# Substitutions in a nanobody against a DUF349 domain-containing protein

The target is a DUF349 domain-containing protein from Nitriliruptor sp., and the sequence used here may be just one of its domains. The binder is a nanobody (VHH) of 114 residues. All structures and binding outcomes below are computed, and nothing has been measured.

Target sequence: MADQTMPGGGVPDWVVADRAVSRLQELLEQLPRTRALPDLDALLAQAGADRSLLADERARKLLDEALRDRPLSRLEEVRVLRTEVELLTVEVGVLEERLTDPSLATADRAVLQARLRRIRGRWEQLADQL

Starting nanobody: QVQLQESGGGLVQAGGSLRLSCAASGSVTRIKQGGWYRQAPGKQREFVAISGGGISYYAGSVKGRFTISRDNAKNTVYLQMNSLEPEDTAVYYCNVYHNGESYWGQGTQVTVSA

A model of the two together, with the target as the first chain:
Amino acid sequence: MADQTMPGGGVPDWVVADRAVSRLQELLEQLPRTRALPDLDALLAQAGADRSLLADERARKLLDEALRDRPLSRLEEVRVLRTEVELLTVEVGVLEERLTDPSLATADRAVLQARLRRIRGRWEQLADQL
Amino acid sequence: QVQLQESGGGLVQAGGSLRLSCAASGSVTRIKQGGWYRQAPGKQREFVAISGGGISYYAGSVKGRFTISRDNAKNTVYLQMNSLEPEDTAVYYCNVYHNGESYWGQGTQVTVSA
């Protein structure tokens, strides 16, 4: 149990995230492959969550895979690009926050920094298409 | 060439609010990704918040108290800081990522007294 966020004494955040990730997976598996994904906020709400779920790598992976698996119209392509830019933005933030930890080993810091550089480059490539 | 100018820092009592602004000029006409960082004396610069693609992400220590936003008409990124604590005392820097490069402002001092 990683207890970074237990001020209220209720259900731990990792349990809330685990339930929401599982629900998100179910929703995506049931969505016909010929159909565009719902608006991101609407999809997260159906999973019982909000945008804070995007800090969880599992949620980002599920959404990214679902986006890649669908044929899209031009309007849907723009929506997909916007969503990908949003997912990458959250990942940049997650990595930047992890890099703030003074206890992070030097080798782990270097790995995260290299990943951050790659993701920022991908972010800009996609954002330039919007 | 991109120039960033922060403003809005100052002295405030604990529990108070400040709004920081970061105006961009030069070759950037539209801020697509903007962020805020801070550095307290004797500490490493730490991440505060980032905004991009219509979404925002916050460090855990400021989540719920701080809000990042952008005004594309003014080419400006904002950080609304509420419920300030003495531990928020730092020089705040804005960051803009543009054309493969990160650009940084000079910083604006925020001091929160008990």

Numbering runs sequentially along each chain and follows no antibody scheme. The site is mostly helical. One target stretch, V85 to T100, mixes valines and threonines with glutamates, while a second carries R120, W123, E124 and D128. Target R51 lies nearby. The nanobody meets this surface with all three CDRs and part of its framework. Each candidate is built from the best design so far and compared with it.

## Candidate 1: G52T

In CDR2, G52 forms a backbone hydrogen bond with target T89. With threonine here, the nanobody is predicted to bind worse.

T52 hydrogen bonds to T89 and rests against target T89 and W123, but binder Y97 loses touch with target E124. A branched side chain may crowd this spot and shift the binder. Glycine stays.

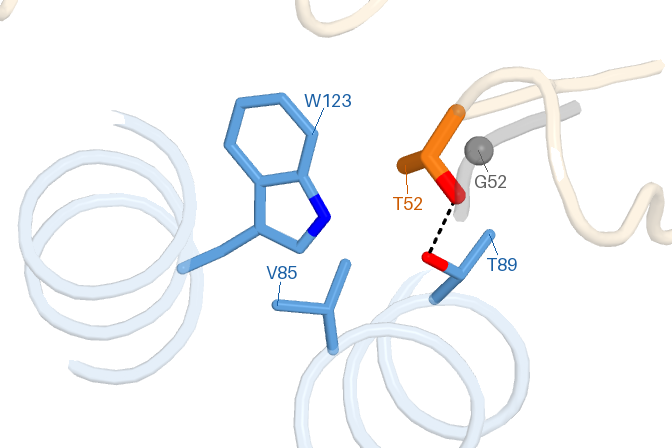
G52T near target V85, T89 and W123, with the old side chain in gray, the new one in orange and target residues in blue. Each close-up shows one of several predicted models, with close polar atoms joined by dashes; a bond that most other predictions lack is treated as absent in the text.

## Candidate 2: A59P

A59 in CDR2 only grazes target E97. Proline leaves computed binding about the same.

The ring lies more fully against E97, but a little extra nonpolar contact with a glutamate seems to be worth little. Alanine is retained.

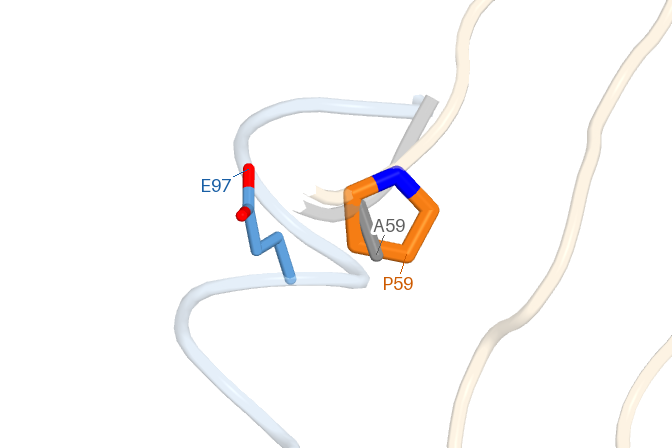
A59P beside target E97.

## Candidate 3: I50G

The CDR2 residue I50 sits against target T89 and V92. Computed binding goes down sharply when it becomes glycine.

The complex cannot be modelled reliably, so there are no new contacts to read. Removing the side chain probably leaves a gap over a nonpolar patch, and may also loosen CDR2. I50 stays.

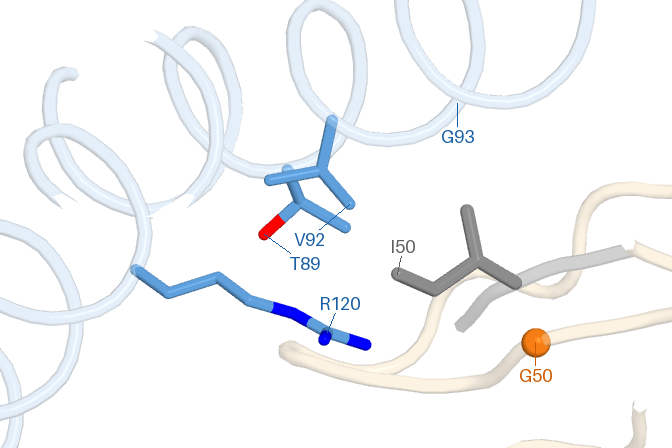
I50G with target T89, V92, G93 and R120.

## Candidate 4: Y57R+Y58F

In CDR2, Y57 covers target V90, G93 and V94 and hydrogen bonds to E97, while Y58 hardly reaches E97. The double substitution is predicted to bind far worse.

No dependable pose emerges. Losing Y57 is a plausible cause, since a flat ring suits the open helix surface at a glycine better than a flexible, charged chain does. Neither substitution is tested alone, however. Both tyrosines remain.

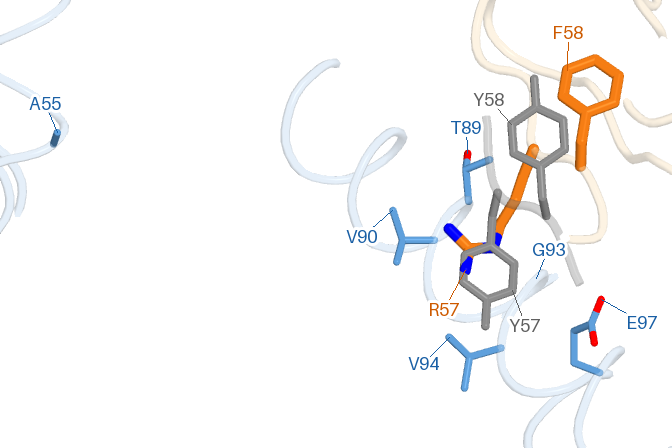
Y57R+Y58F with target A55, T89, V90, G93, V94 and E97.

## Candidate 5: I55T+Y97W

I55 in CDR2 contacts target R51, E86, T89 and V90, and Y97 in CDR3 lies against target R120 and E124. Together, these substitutions are predicted to bind better.

T55 hydrogen bonds to R51 and still touches E86 and T89. W97 stays against R120 and adds a hydrogen bond to E124, although binder Y37 loses its bond to R120. Each new side chain offers a polar group to a charged neighbor, which may explain the gain, but their shares cannot be separated. Both are carried forward.

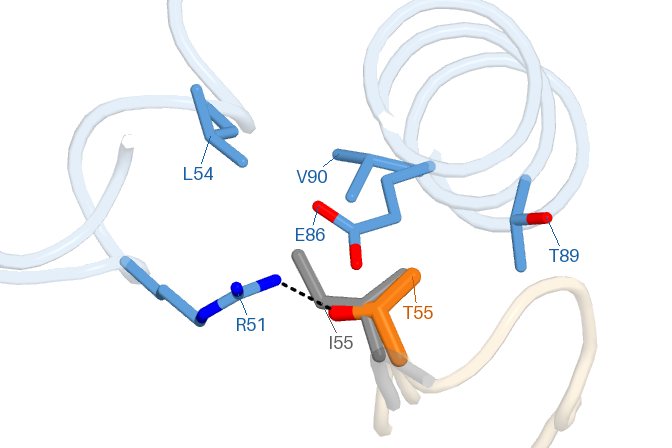
I55T with target R51, L54, E86, T89 and V90.

## Candidate 6: S51N

Binder S51, in CDR2, makes only marginal contact with target T89. Asparagine brings essentially no change in computed binding.

N51 is just as peripheral, so its amide apparently finds nothing useful on the target. Serine stays.

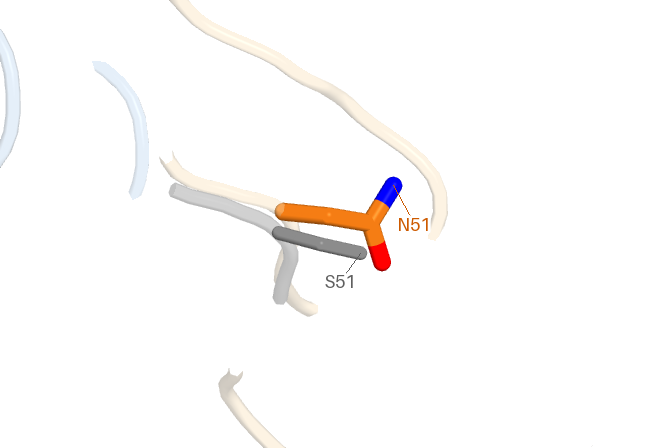
S51N, with no target residue close enough to be drawn.

## Candidate 7: K32R

K32 in CDR1 leans on target W123 and forms a salt bridge with D128. Computed binding goes up with arginine.

R32 keeps both contacts and adds a salt bridge to target E124. Its broad guanidinium group seems well suited to spanning these acidic residues. R32 joins the best design so far.

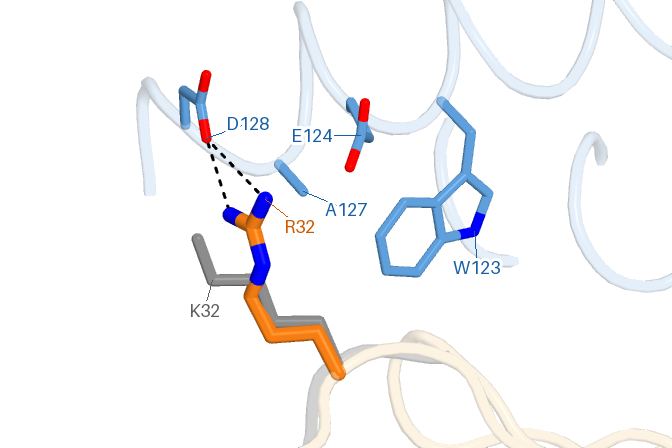
K32R with target W123, E124, A127 and D128.

## Candidate 8: G52N

Binder G52, whose backbone bonds to target T89, now becomes asparagine. This candidate is predicted to bind far worse.

Its placement on the target is too uncertain to interpret. As with threonine, there may be too little room for a side chain, or the loop may need a backbone shape that glycine adopts most easily. The substitution is dropped.

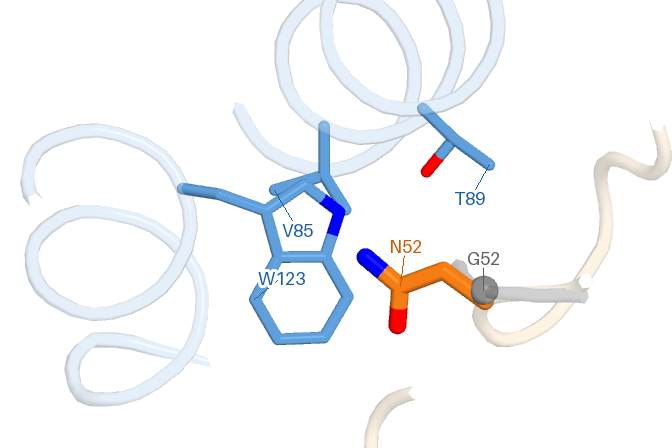
G52N laid onto the earlier design's pose, near target V85, T89 and W123.

## Candidate 9: G52S

Serine is a smaller replacement for the same glycine beside target T89. Computed binding falls steeply.

Again, the model gives no trustworthy arrangement. Serine is smaller than threonine yet shows a larger drop, albeit in a different background, so bulk alone is an unlikely explanation. Glycine's backbone freedom may matter too, and G52 is kept.

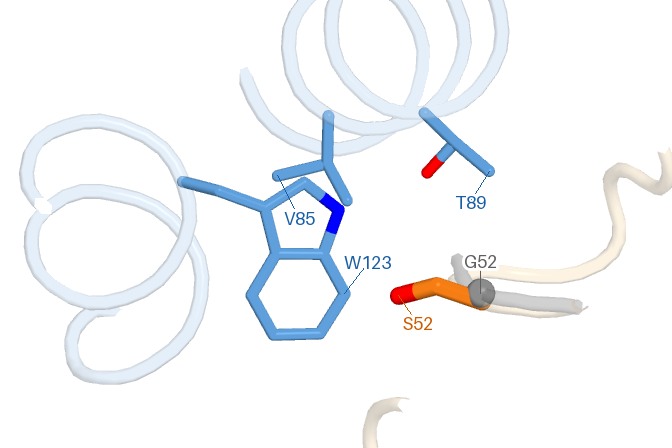
G52S laid onto the earlier design's pose, near target V85, T89 and W123.

## Candidate 10: H98R

H98 in CDR3 just brushes target E124. The arginine variant is predicted to bind worse.

R98 approaches target E124 and D128 without forming a salt bridge. Meanwhile, binder R32 picks up contact with target A127 but loses its bridge to E124. The added positive charge may disturb R32 without replacing what it provides. Histidine remains.

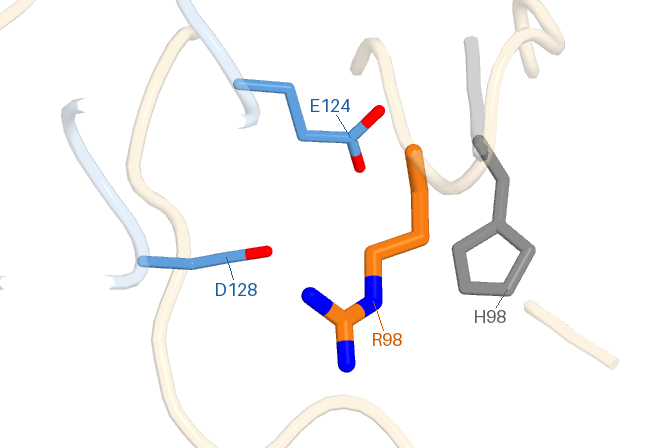
H98R near target E124 and D128.

## Candidate 11: Q33L

In CDR1, Q33 hydrogen bonds to target R120 and rests on W123. With leucine, the design is predicted to bind better.

L33 keeps the W123 contact and gives up the hydrogen bond, while binder Y37 regains its own bond to R120. A nonpolar side chain probably suits the tryptophan ring better, and R120 still has a polar partner. L33 is carried forward.

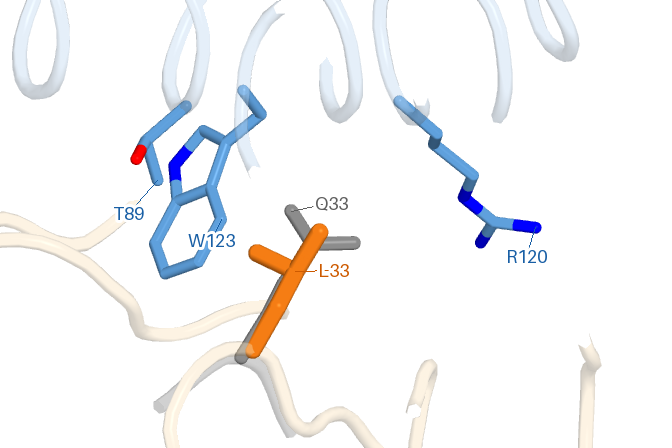
Q33L with target T89, R120 and W123, the old binder laid onto the new pose.

## Candidate 12: G52S+S102D

G52 has its backbone bond to target T89, and S102 in CDR3 sits at the very edge of target R120. Computed binding goes down for this pair.

S52 touches and hydrogen bonds to T89, and D102 forms a salt bridge with R120. Elsewhere, hydrogen bonds disappear between binder Y37 and target R120, binder Q44 and the target T100 backbone, and binder W97 and target E124. These losses may outweigh the new contacts. The drop is milder than for G52S alone, but L33 is also present now, so D102 cannot be credited. Neither substitution is kept.

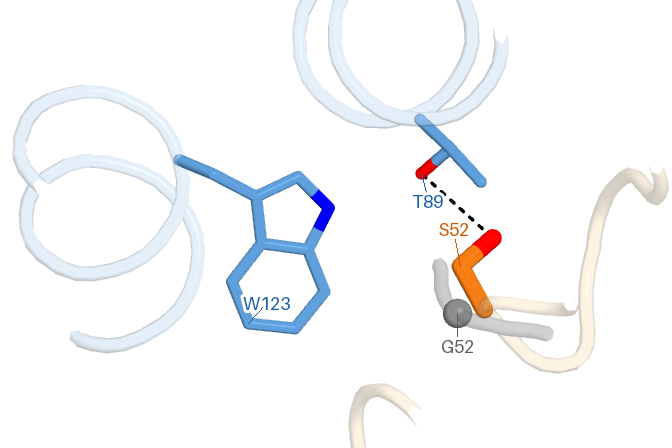
G52S with target T89 and W123.

## Candidate 13: T55L

Binder T55 hydrogen bonds to target R51 and touches E86 and T89. Leucine at this position is predicted to bind worse.

L55 contacts E86 and V90 but no longer engages R51 or T89, and binder Y57 loses its close fit against target E97. A small polar residue seems to suit this partly charged spot better than a larger nonpolar one. T55 stays.

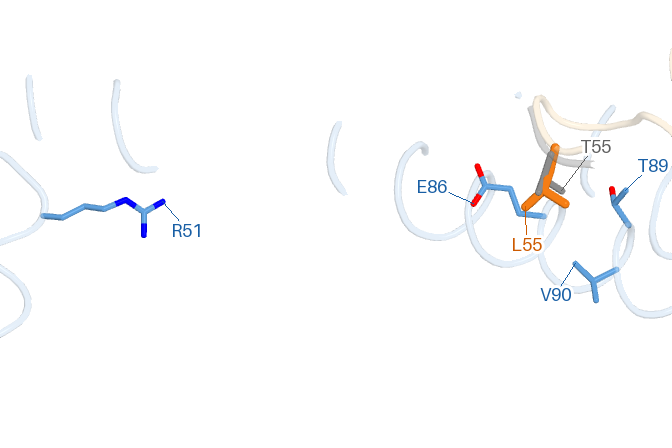
T55L with target R51, E86, T89 and V90.

## Candidate 14: R32K

Binder R32, which lies on target W123 and bridges to E124 and D128, is returned to lysine. Computed binding is about level.

This time K32 makes both salt bridges and rests against W123 and E124. With L33 now beside it, lysine seems able to do the same job, suggesting that reaching both acidic residues matters more than which base does it. R32 is retained.

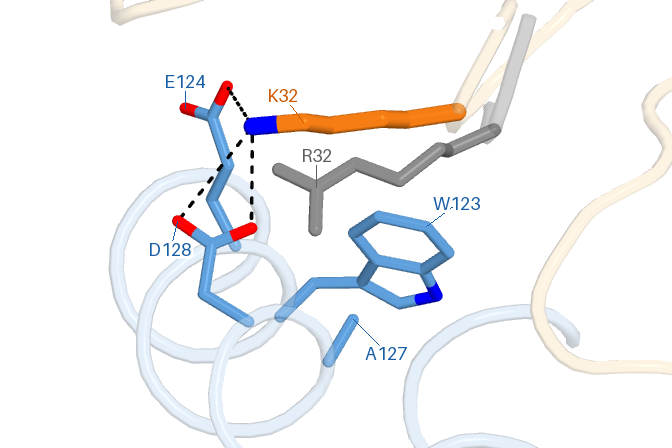
R32K with target W123, E124, A127 and D128.

## Candidate 15: I50Y+G53S

In CDR2, I50 now rests on target V92, while G53 lightly skirts target V85, E86, T89 and W123. A large fall in computed binding follows these substitutions.

The complex is not predicted with any confidence. Tyrosine may be too large for the space over V92, or serine may crowd or strain the loop, and this candidate cannot distinguish the two. Both are discarded.

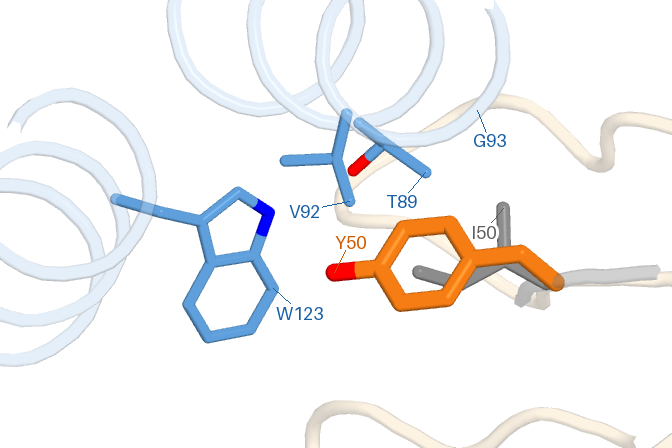
I50Y laid onto the earlier design's pose, with target T89, V92, G93 and W123.

## The final design

The best design overall is candidate 11, which carries K32R+Q33L+I55T+Y97W. It is predicted to bind far better than the starting nanobody, and its modelled interface is moderately confident.

Final sequence: QVQLQESGGGLVQAGGSLRLSCAASGSVTRIRLGGWYRQAPGKQREFVAISGGGTSYYAGSVKGRFTISRDNAKNTVYLQMNSLEPEDTAVYYCNVWHNGESYWGQGTQVTVSA

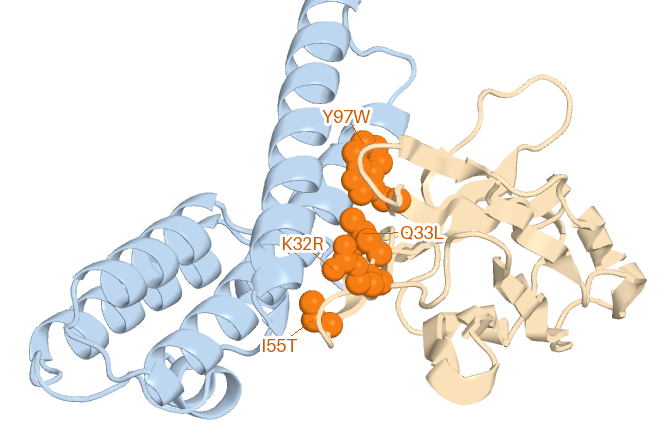
The whole final complex, with the target in pale blue, the binder in pale orange and the side chains that differ from the start as orange spheres.

## What this target wants

Around target W123, the predictions favor a nonpolar leucine at binder position 33 and a basic residue at 32 that reaches both target E124 and D128. Arginine and lysine serve about equally in the final background. Binder W97 fits against target R120 and E124, though its benefit is seen only together with T55.

Along the target's V85 to T100 stretch, the predictions favor a medium-sized hydrophobic residue at binder position 50 over target V92, glycine at 52 beside target T89, and a small hydrogen-bonding residue at 55 facing target R51. Binder Y57 covers target V90, G93 and V94 and is worth preserving, although it is only replaced as part of a pair. Framework residues Y37, Q44, E46, F47 and G60 also contact this stretch, and the CDR3 backbone at N99 and G100 bonds to target E124, but none of these is varied.

The predictions argue against threonine, asparagine or serine at binder position 52, glycine at 50, leucine at 55 and arginine at 98, as well as the pairs Y57R+Y58F and I50Y+G53S. The substitutions tried at 51 and 59 make little difference. Across these candidates, a new contact is no guarantee of better computed binding, especially when existing contacts are lost elsewhere.